Substitutions in a minibinder against acyl dehydratase

The target is an acyl dehydratase from Eubacteriales.

Target sequence: MGIRDYEFRGRTYDQWELGEEYITGARTITEADIVNFAGLSGDWSATHTNDVYGKGTIYGSRIAYGNVTFIVSTGLLTQTLMFEGTTVALLDMQISYQEPVRFEDTIYCKFIPVEKRPTKTPGRGLVTFHVFVYNQNDEQVAEERLVFLISSEKGHM

Starting binder sequence: SRRELIREARRLARELRRRYGVKAYVMDRRESGSVTLIIKGDVKKVPSAEAAIRILRALLAEEQ

This is the structural model for those sequences.
Amino acid sequence: MGIRDYEFRGRTYDQWELGEEYITGARTITEADIVNFAGLSGDWSATHTNDVYGKGTIYGSRIAYGNVTFIVSTGLLTQTLMFEGTTVALLDMQISYQEPVRFEDTIYCKFIPVEKRPTKTPGRGLVTFHVFVYNQNDEQVAEERLVFLISSEKGHM
Amino acid sequence: SRRELIREARRLARELRRRYGVKAYVMDRRESGSVTLIIKGDVKKVPSAEAAIRILRALLAEEQ
Repeated sequence: MGIRDYEFRGRTYDQWELGEEYITGARTITEADIVNFAGLSGDWSATHTNDVYGKGTIYGSRIAYGNVTFIVSTGLLTQTLMFEGTTVALLDMQISYQEPVRFEDTIYCKFIPVEKRPTKTPGRGLVTFHVFVYNQNDEQVAEERLVFLISSEKGHM
Repeated sequence: SRRELIREARRLARELRRRYGVKAYVMDRRESGSVTLIIKGDVKKVPSAEAAIRILRALLAEEQ
């Protein structure tokens, strides 16, 4: 009994079944998230940080960074625990944006494994996920293609 | 434009999901010009936005 008794809950390569749909929890994106990302990234662009400027844009207000939508979506995926202890690496990511995300919008994801490909190295393979990001009105704000290198064996401490 | 066709495909997929409970999703594969359709868990690649719309419209007509 101890720290090494924890069993990681992520799915192995063989456990992912193509076409199966999963849903994440939801998370509200706040001004704090935007300010924290500005500080982390160094990107203080007026579109995201200057309310006087934002009122004059096509958005009529400040909006969230596209990159915040992306990183929050990956957090929502990991919070399912379906990647816990079996994700070796994120190898490729593509995202496109369909609608702005505004301060205080809440987002969630649906994600679907769409392709599996073995690698030369035994004990792991590539799983491609399509991720659809929705807001509180069930409008699609982004869509993503993520390629993970996933282990065939459960992780352990 | 192609962008507008993809928007229409997404709208049709949303209507299938919301009105009829048909699990339909559209992913734009911009670099190849193709579209991935995921319908009731079946993943298929179609060569164009126009092809995706034809399939989605046919499915919608079957539900009506």

All structures and effects on binding here are computed predictions, untested by experiment.

1. What does Arg10Asn do in the binder's first helix? Prediction: The mutant ranks far lower than the starting design, which remains the baseline. Arg10 lies against target Gln98 and forms a salt bridge with target Glu143, whereas with asparagine the binder has no reliable placement. A short, neutral side chain probably cannot replace that charge pair.

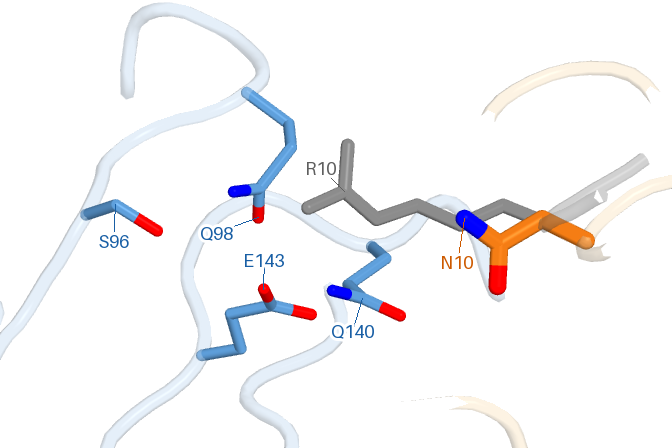
Arg10Asn near target Gln98 and Glu143, with the old side chain in gray, the new one in orange and target residues in blue. These views use one predicted model apiece and draw its polar contacts as dashes; the text counts only contacts that most of the models share.

2. How does Met27Lys fare in the binder's first strand? Prediction: It is highly damaging. Met27 rests against target His130, Phe132 and Glu143, and the lysine mutant finds no convincing bound position. Burying a charge against the two rings may cost more than the nearby glutamate repays.

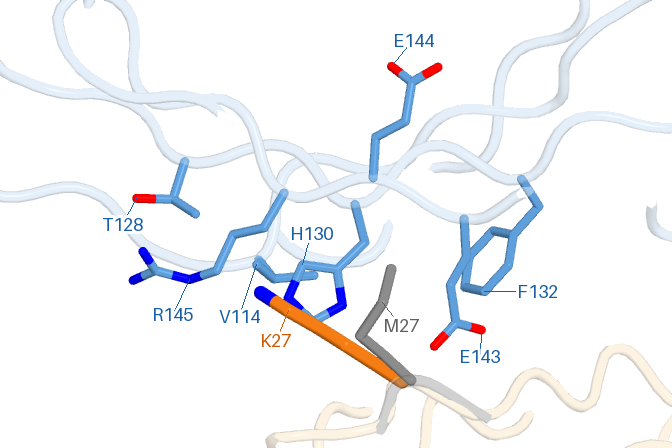
Met27Lys overlaid on the baseline pose, near target His130, Phe132 and Glu143.

3. What follows from Tyr25Trp, on the same strand? Prediction: Binding is expected to be much weaker. Tyr25 hydrogen-bonds to target Glu21 and Lys110 and packs against both, as well as Ile112 and Phe132. Tryptophan keeps the packing and the Glu21 bond and also reaches target Tyr134, but loses the bond to Lys110. Extra ring surface seems a poor exchange for tyrosine's hydroxyl.

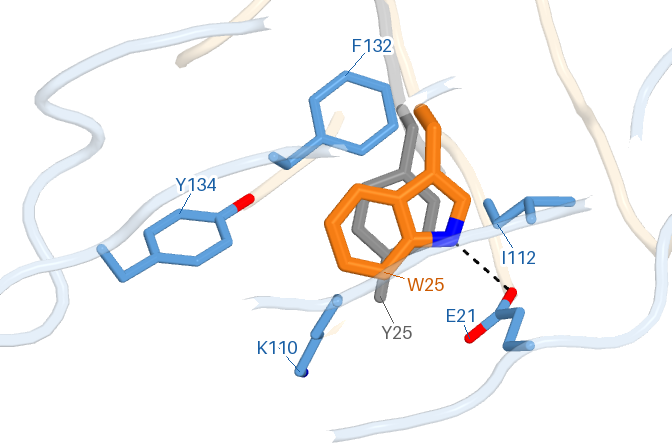
Tyr25Trp among target Glu21, Lys110, Ile112, Phe132 and Tyr134.

4. Where does Val43Ser, in the binder's third strand, rank? Prediction: It falls far below the baseline. Valine makes a nonpolar contact with target Val114. With serine the binder shifts, and the new residue meets target Phe132 and hydrogen-bonds to Glu143. The valine pairing may help hold the binder in place.

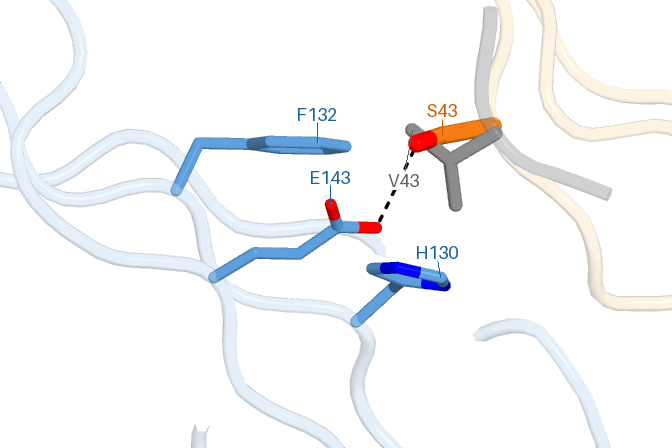
Val43Ser near target His130, Phe132 and Glu143, with the old binder overlaid on the new pose.

5. What is the effect of Val26Pro in the first strand? Prediction: The substitution is advantageous, and this mutant becomes the baseline. Valine and proline both only graze target Phe132 and Glu143, so the contacts do not explain the gain. Proline restricts the backbone and might steady its binder neighbors, Tyr25 and Met27.

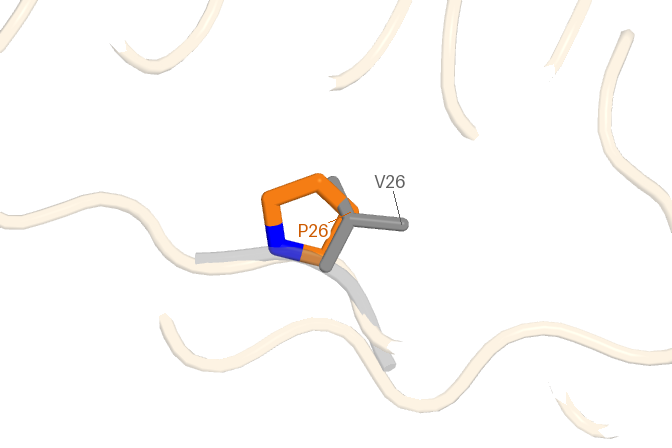
Val26Pro, with no target residue close enough to be drawn.

6. How does Arg10Phe/Ile38Val, in the first helix and second strand, compare? Prediction: It ranks much lower. Phe10 touches target Gln98 and Gln140 but gives up the salt bridge to target Glu143, which now lies near the like charge of binder Asp28. Ile38 spans target Ile112 and Val114, while the shorter valine reaches only Ile112. Either substitution could be responsible.

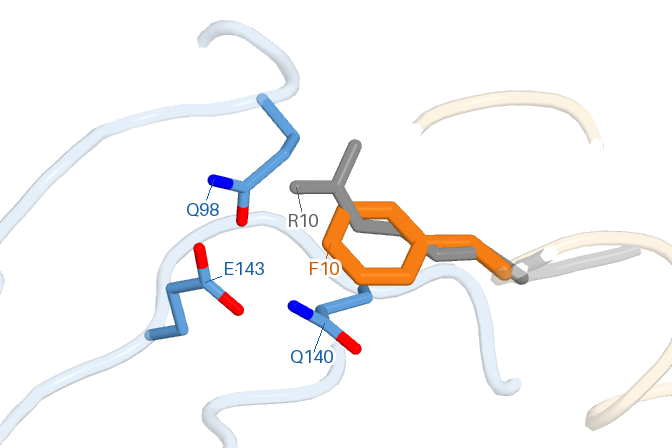
Arg10Phe beside target Gln98, Gln140 and Glu143.

7. What happens with Tyr25Glu? Prediction: The modeled binding is far weaker, and no dependable pose emerges. Glutamate lacks the ring that covers target Ile112 and Phe132. Although it could attract target Lys110, it may be repelled by neighboring Glu21.

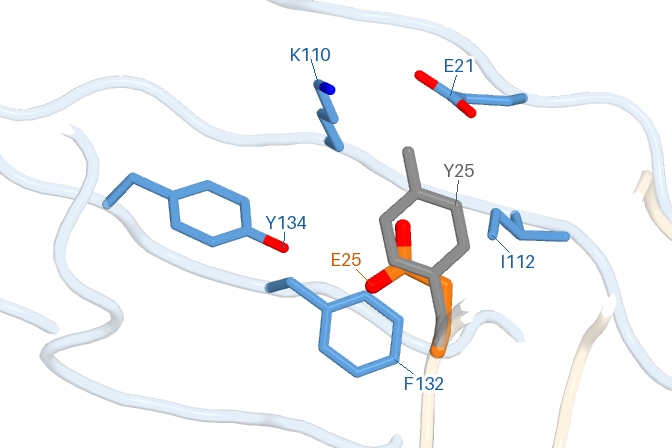
Tyr25Glu overlaid on the baseline pose, near target Glu21, Lys110, Ile112 and Phe132.

8. What about Tyr25Gln? Prediction: This too is severely damaging, and the binder's placement is uncertain. Glutamine is neutral and could in principle hydrogen-bond to target Glu21 and Lys110, so unwanted charge is unlikely to be the whole story at this position. The site appears to favor tyrosine's particular combination of ring and hydroxyl.

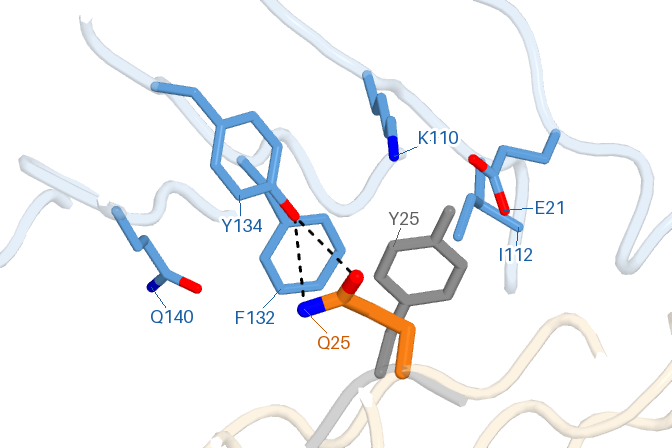
Tyr25Gln with target Glu21, Lys110, Ile112 and Phe132.

9. How does Ile38Pro affect the design? Prediction: It ranks lower than the baseline. Proline retains isoleucine's contact with target Ile112 but loses Val114, which binder Thr36 now touches instead. Shorter reach may account for the drop, and proline's lack of a backbone NH could also disturb strand pairing.

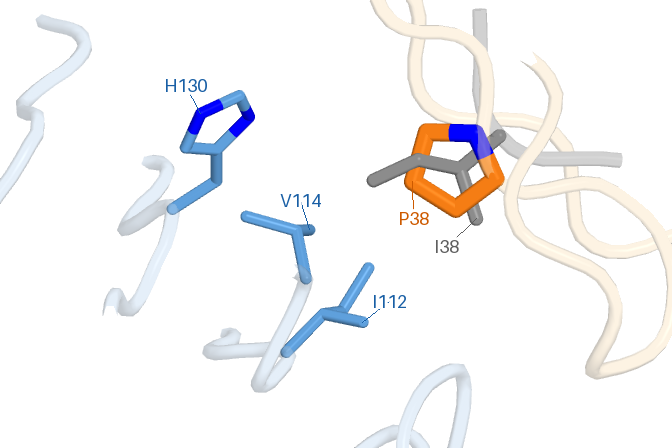
Ile38Pro beside target Ile112, Val114 and His130.

10. What comes of Lys23Asn/Pro26Asp, in a binder loop and the strand that follows? Prediction: The pair is strongly damaging and leaves the complex poorly defined. In the baseline, Lys23 leans on target Glu21, and Pro26 skims target Phe132 and Glu143. The mutant removes a positive charge near one glutamate and adds a negative charge near the other. Both could hurt, but their effects cannot be separated.

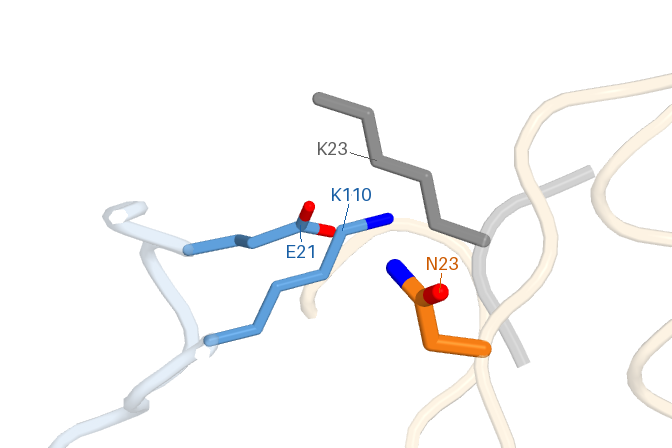
Lys23Asn overlaid on the baseline pose, near target Glu21 and Lys110.

11. Where does Tyr25Gly/Asp28Ala, both in the first strand, stand? Prediction: It ranks far lower, with no trustworthy bound arrangement. Glycine removes the side chain that engages target Glu21, Lys110, Ile112 and Phe132. Asp28 makes a backbone hydrogen bond to target Glu143, which alanine could in principle keep. The earlier Tyr25 mutants make glycine the likelier cause, though neither substitution is tested alone.

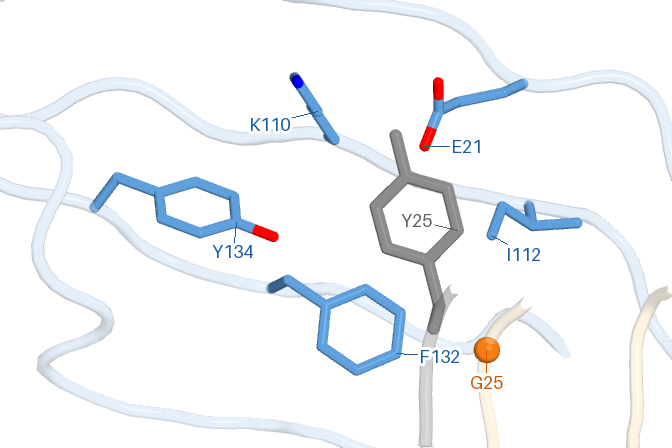
Tyr25Gly among target Glu21, Lys110, Ile112 and Phe132.

12. What does Arg30Lys/Glu31Lys do in the loop after the first strand? Prediction: The pair is tolerated, ranking about level with the baseline, and is not carried forward. Position 30 brushes target Ser96 with either side chain, while position 31 loses a faint contact with target Gln94. This loop seems peripheral enough to accept even a charge reversal.

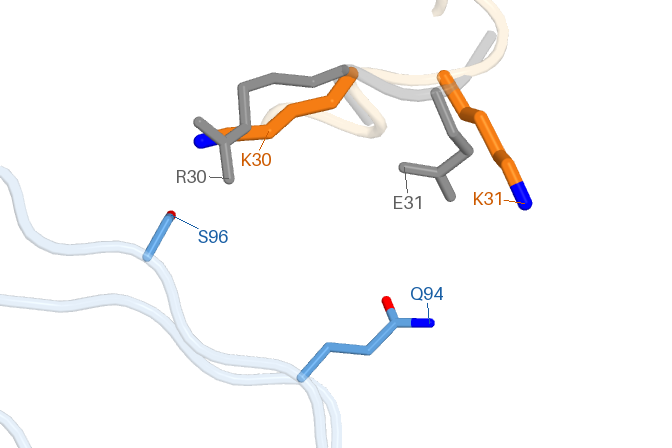
Arg30Lys/Glu31Lys near target Gln94 and Ser96.

13. How does Met27Arg fare? Prediction: The mutant is expected to bind much more weakly. Arginine keeps methionine's contacts with target His130, Phe132 and Glu143 and hydrogen-bonds to Gln94, but no longer touches Glu144. Elsewhere, binder Arg18 and Ile38 gain packing, and the close approach of binder Arg29 to target Arg145 disappears. However, hydrogen bonds are lost from binder Tyr25 to target Lys110 and from binder Arg14 to the backbone of target Asn137. As with lysine, a charge here appears to unsettle the interface.

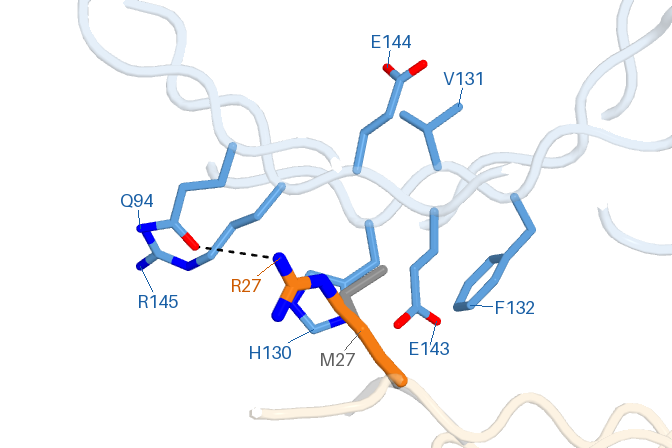
Met27Arg with target Gln94, His130, Phe132, Glu143 and Glu144.

14. What is the result of Met27Phe/Arg30Pro? Prediction: The mutant ranks higher and becomes the baseline, keeping both substitutions. Phenylalanine preserves the packing against target His130, Phe132, Glu143 and Glu144 and extends it to Arg145. Pro30 gives up arginine's slight touch on target Ser96. A broad, uncharged ring plausibly suits this patch, but proline may also stiffen the loop, so the credit belongs to the pair.

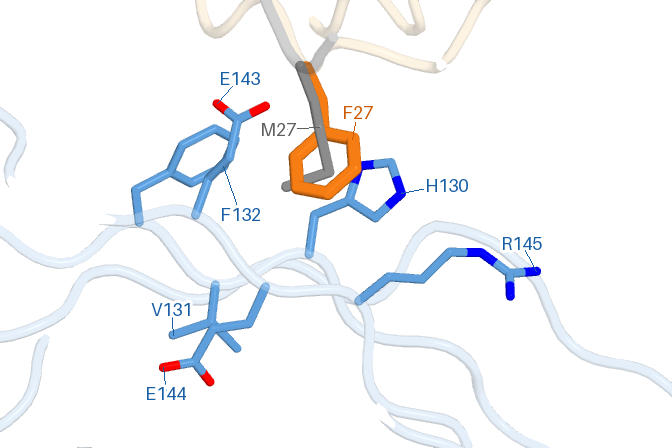
Met27Phe with target His130, Phe132, Glu143, Glu144 and Arg145.

15. How does Arg10Phe/Phe27Leu compare with this baseline? Prediction: It is very damaging, and the binder cannot be placed with confidence. Phe10 cannot form the salt bridge to target Glu143, and leucine offers less surface than Phe27 to the patch around target His130 and Phe132. Every mutant lacking Arg10 has fallen sharply, so this says little about leucine alone.

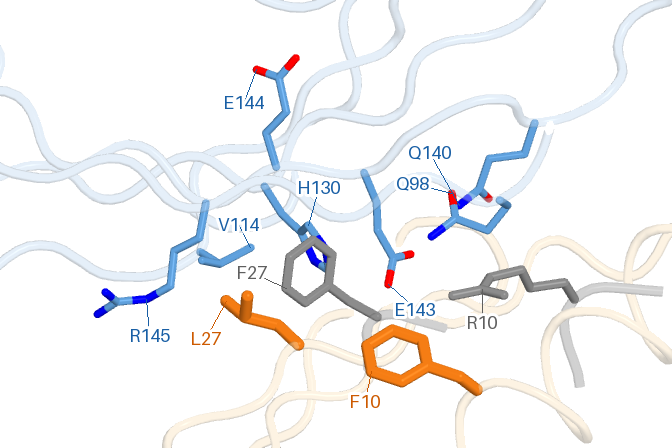
Arg10Phe/Phe27Leu near target Gln98, His130, Glu143 and Arg145.

16. What happens with Ile38Val/Ala49Pro, in the second strand and second helix? Prediction: Computed binding is far weaker, and the pose is unresolved. Valine may again fall short of target Val114, which Ile38 touches along with Ile112. Binder Ala49 makes no consistent contact with the target, but proline could disrupt its helix. Either substitution, or both, may be at fault.

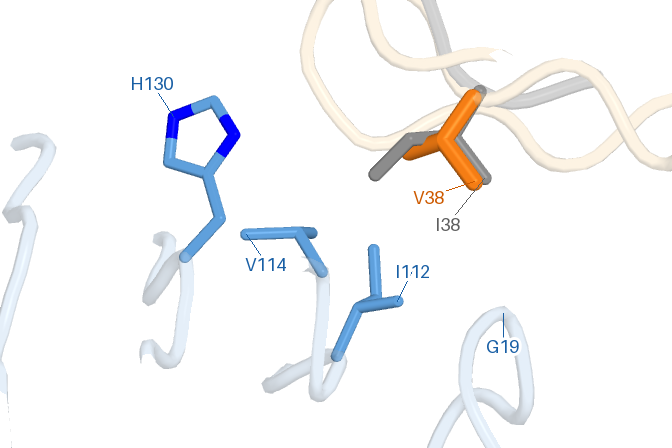
Ile38Val near target Ile112, Val114 and His130.

The best design overall is mutant 14, which carries Val26Pro/Met27Phe/Arg30Pro. It ranks far higher than the starting design, and its interface is predicted with confidence.

Final binder sequence: SRRELIREARRLARELRRRYGVKAYPFDRPESGSVTLIIKGDVKKVPSAEAAIRILRALLAEEQ

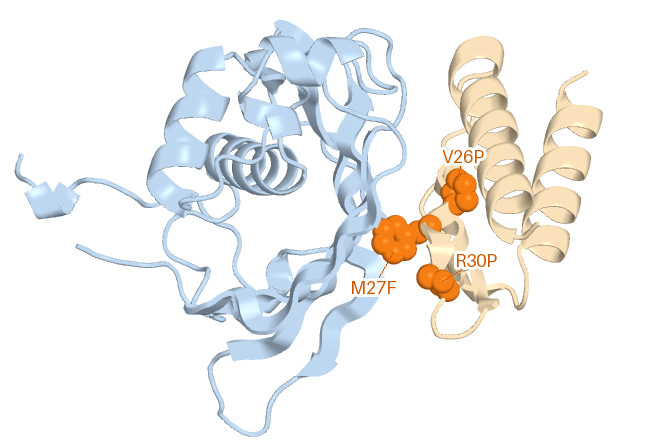
The final complex, with the target in pale blue, the binder in pale orange and side chains that differ from the start as orange spheres.

The predictions favor a binder whose first strand presents two aromatic side chains to the target's strands. Binder position 25 prefers tyrosine, which covers target Ile112 and Phe132 while hydrogen-bonding to Glu21 and Lys110. Binder position 27 suits a large, uncharged side chain against target His130 and Phe132, with phenylalanine ranking best in the company of Pro30. Between them, proline is preferred to valine at position 26.

Around this center, the models favor keeping binder Arg10 paired with target Glu143, the full reach of binder Ile38 across target Ile112 and Val114, and nonpolar binder Val43 against target Val114. The loop at binder positions 30 and 31 has room for variation. The predictions argue against replacing Tyr25 or Arg10, placing a positive charge at 27, shortening the side chain at 38 or putting a small polar residue at 43.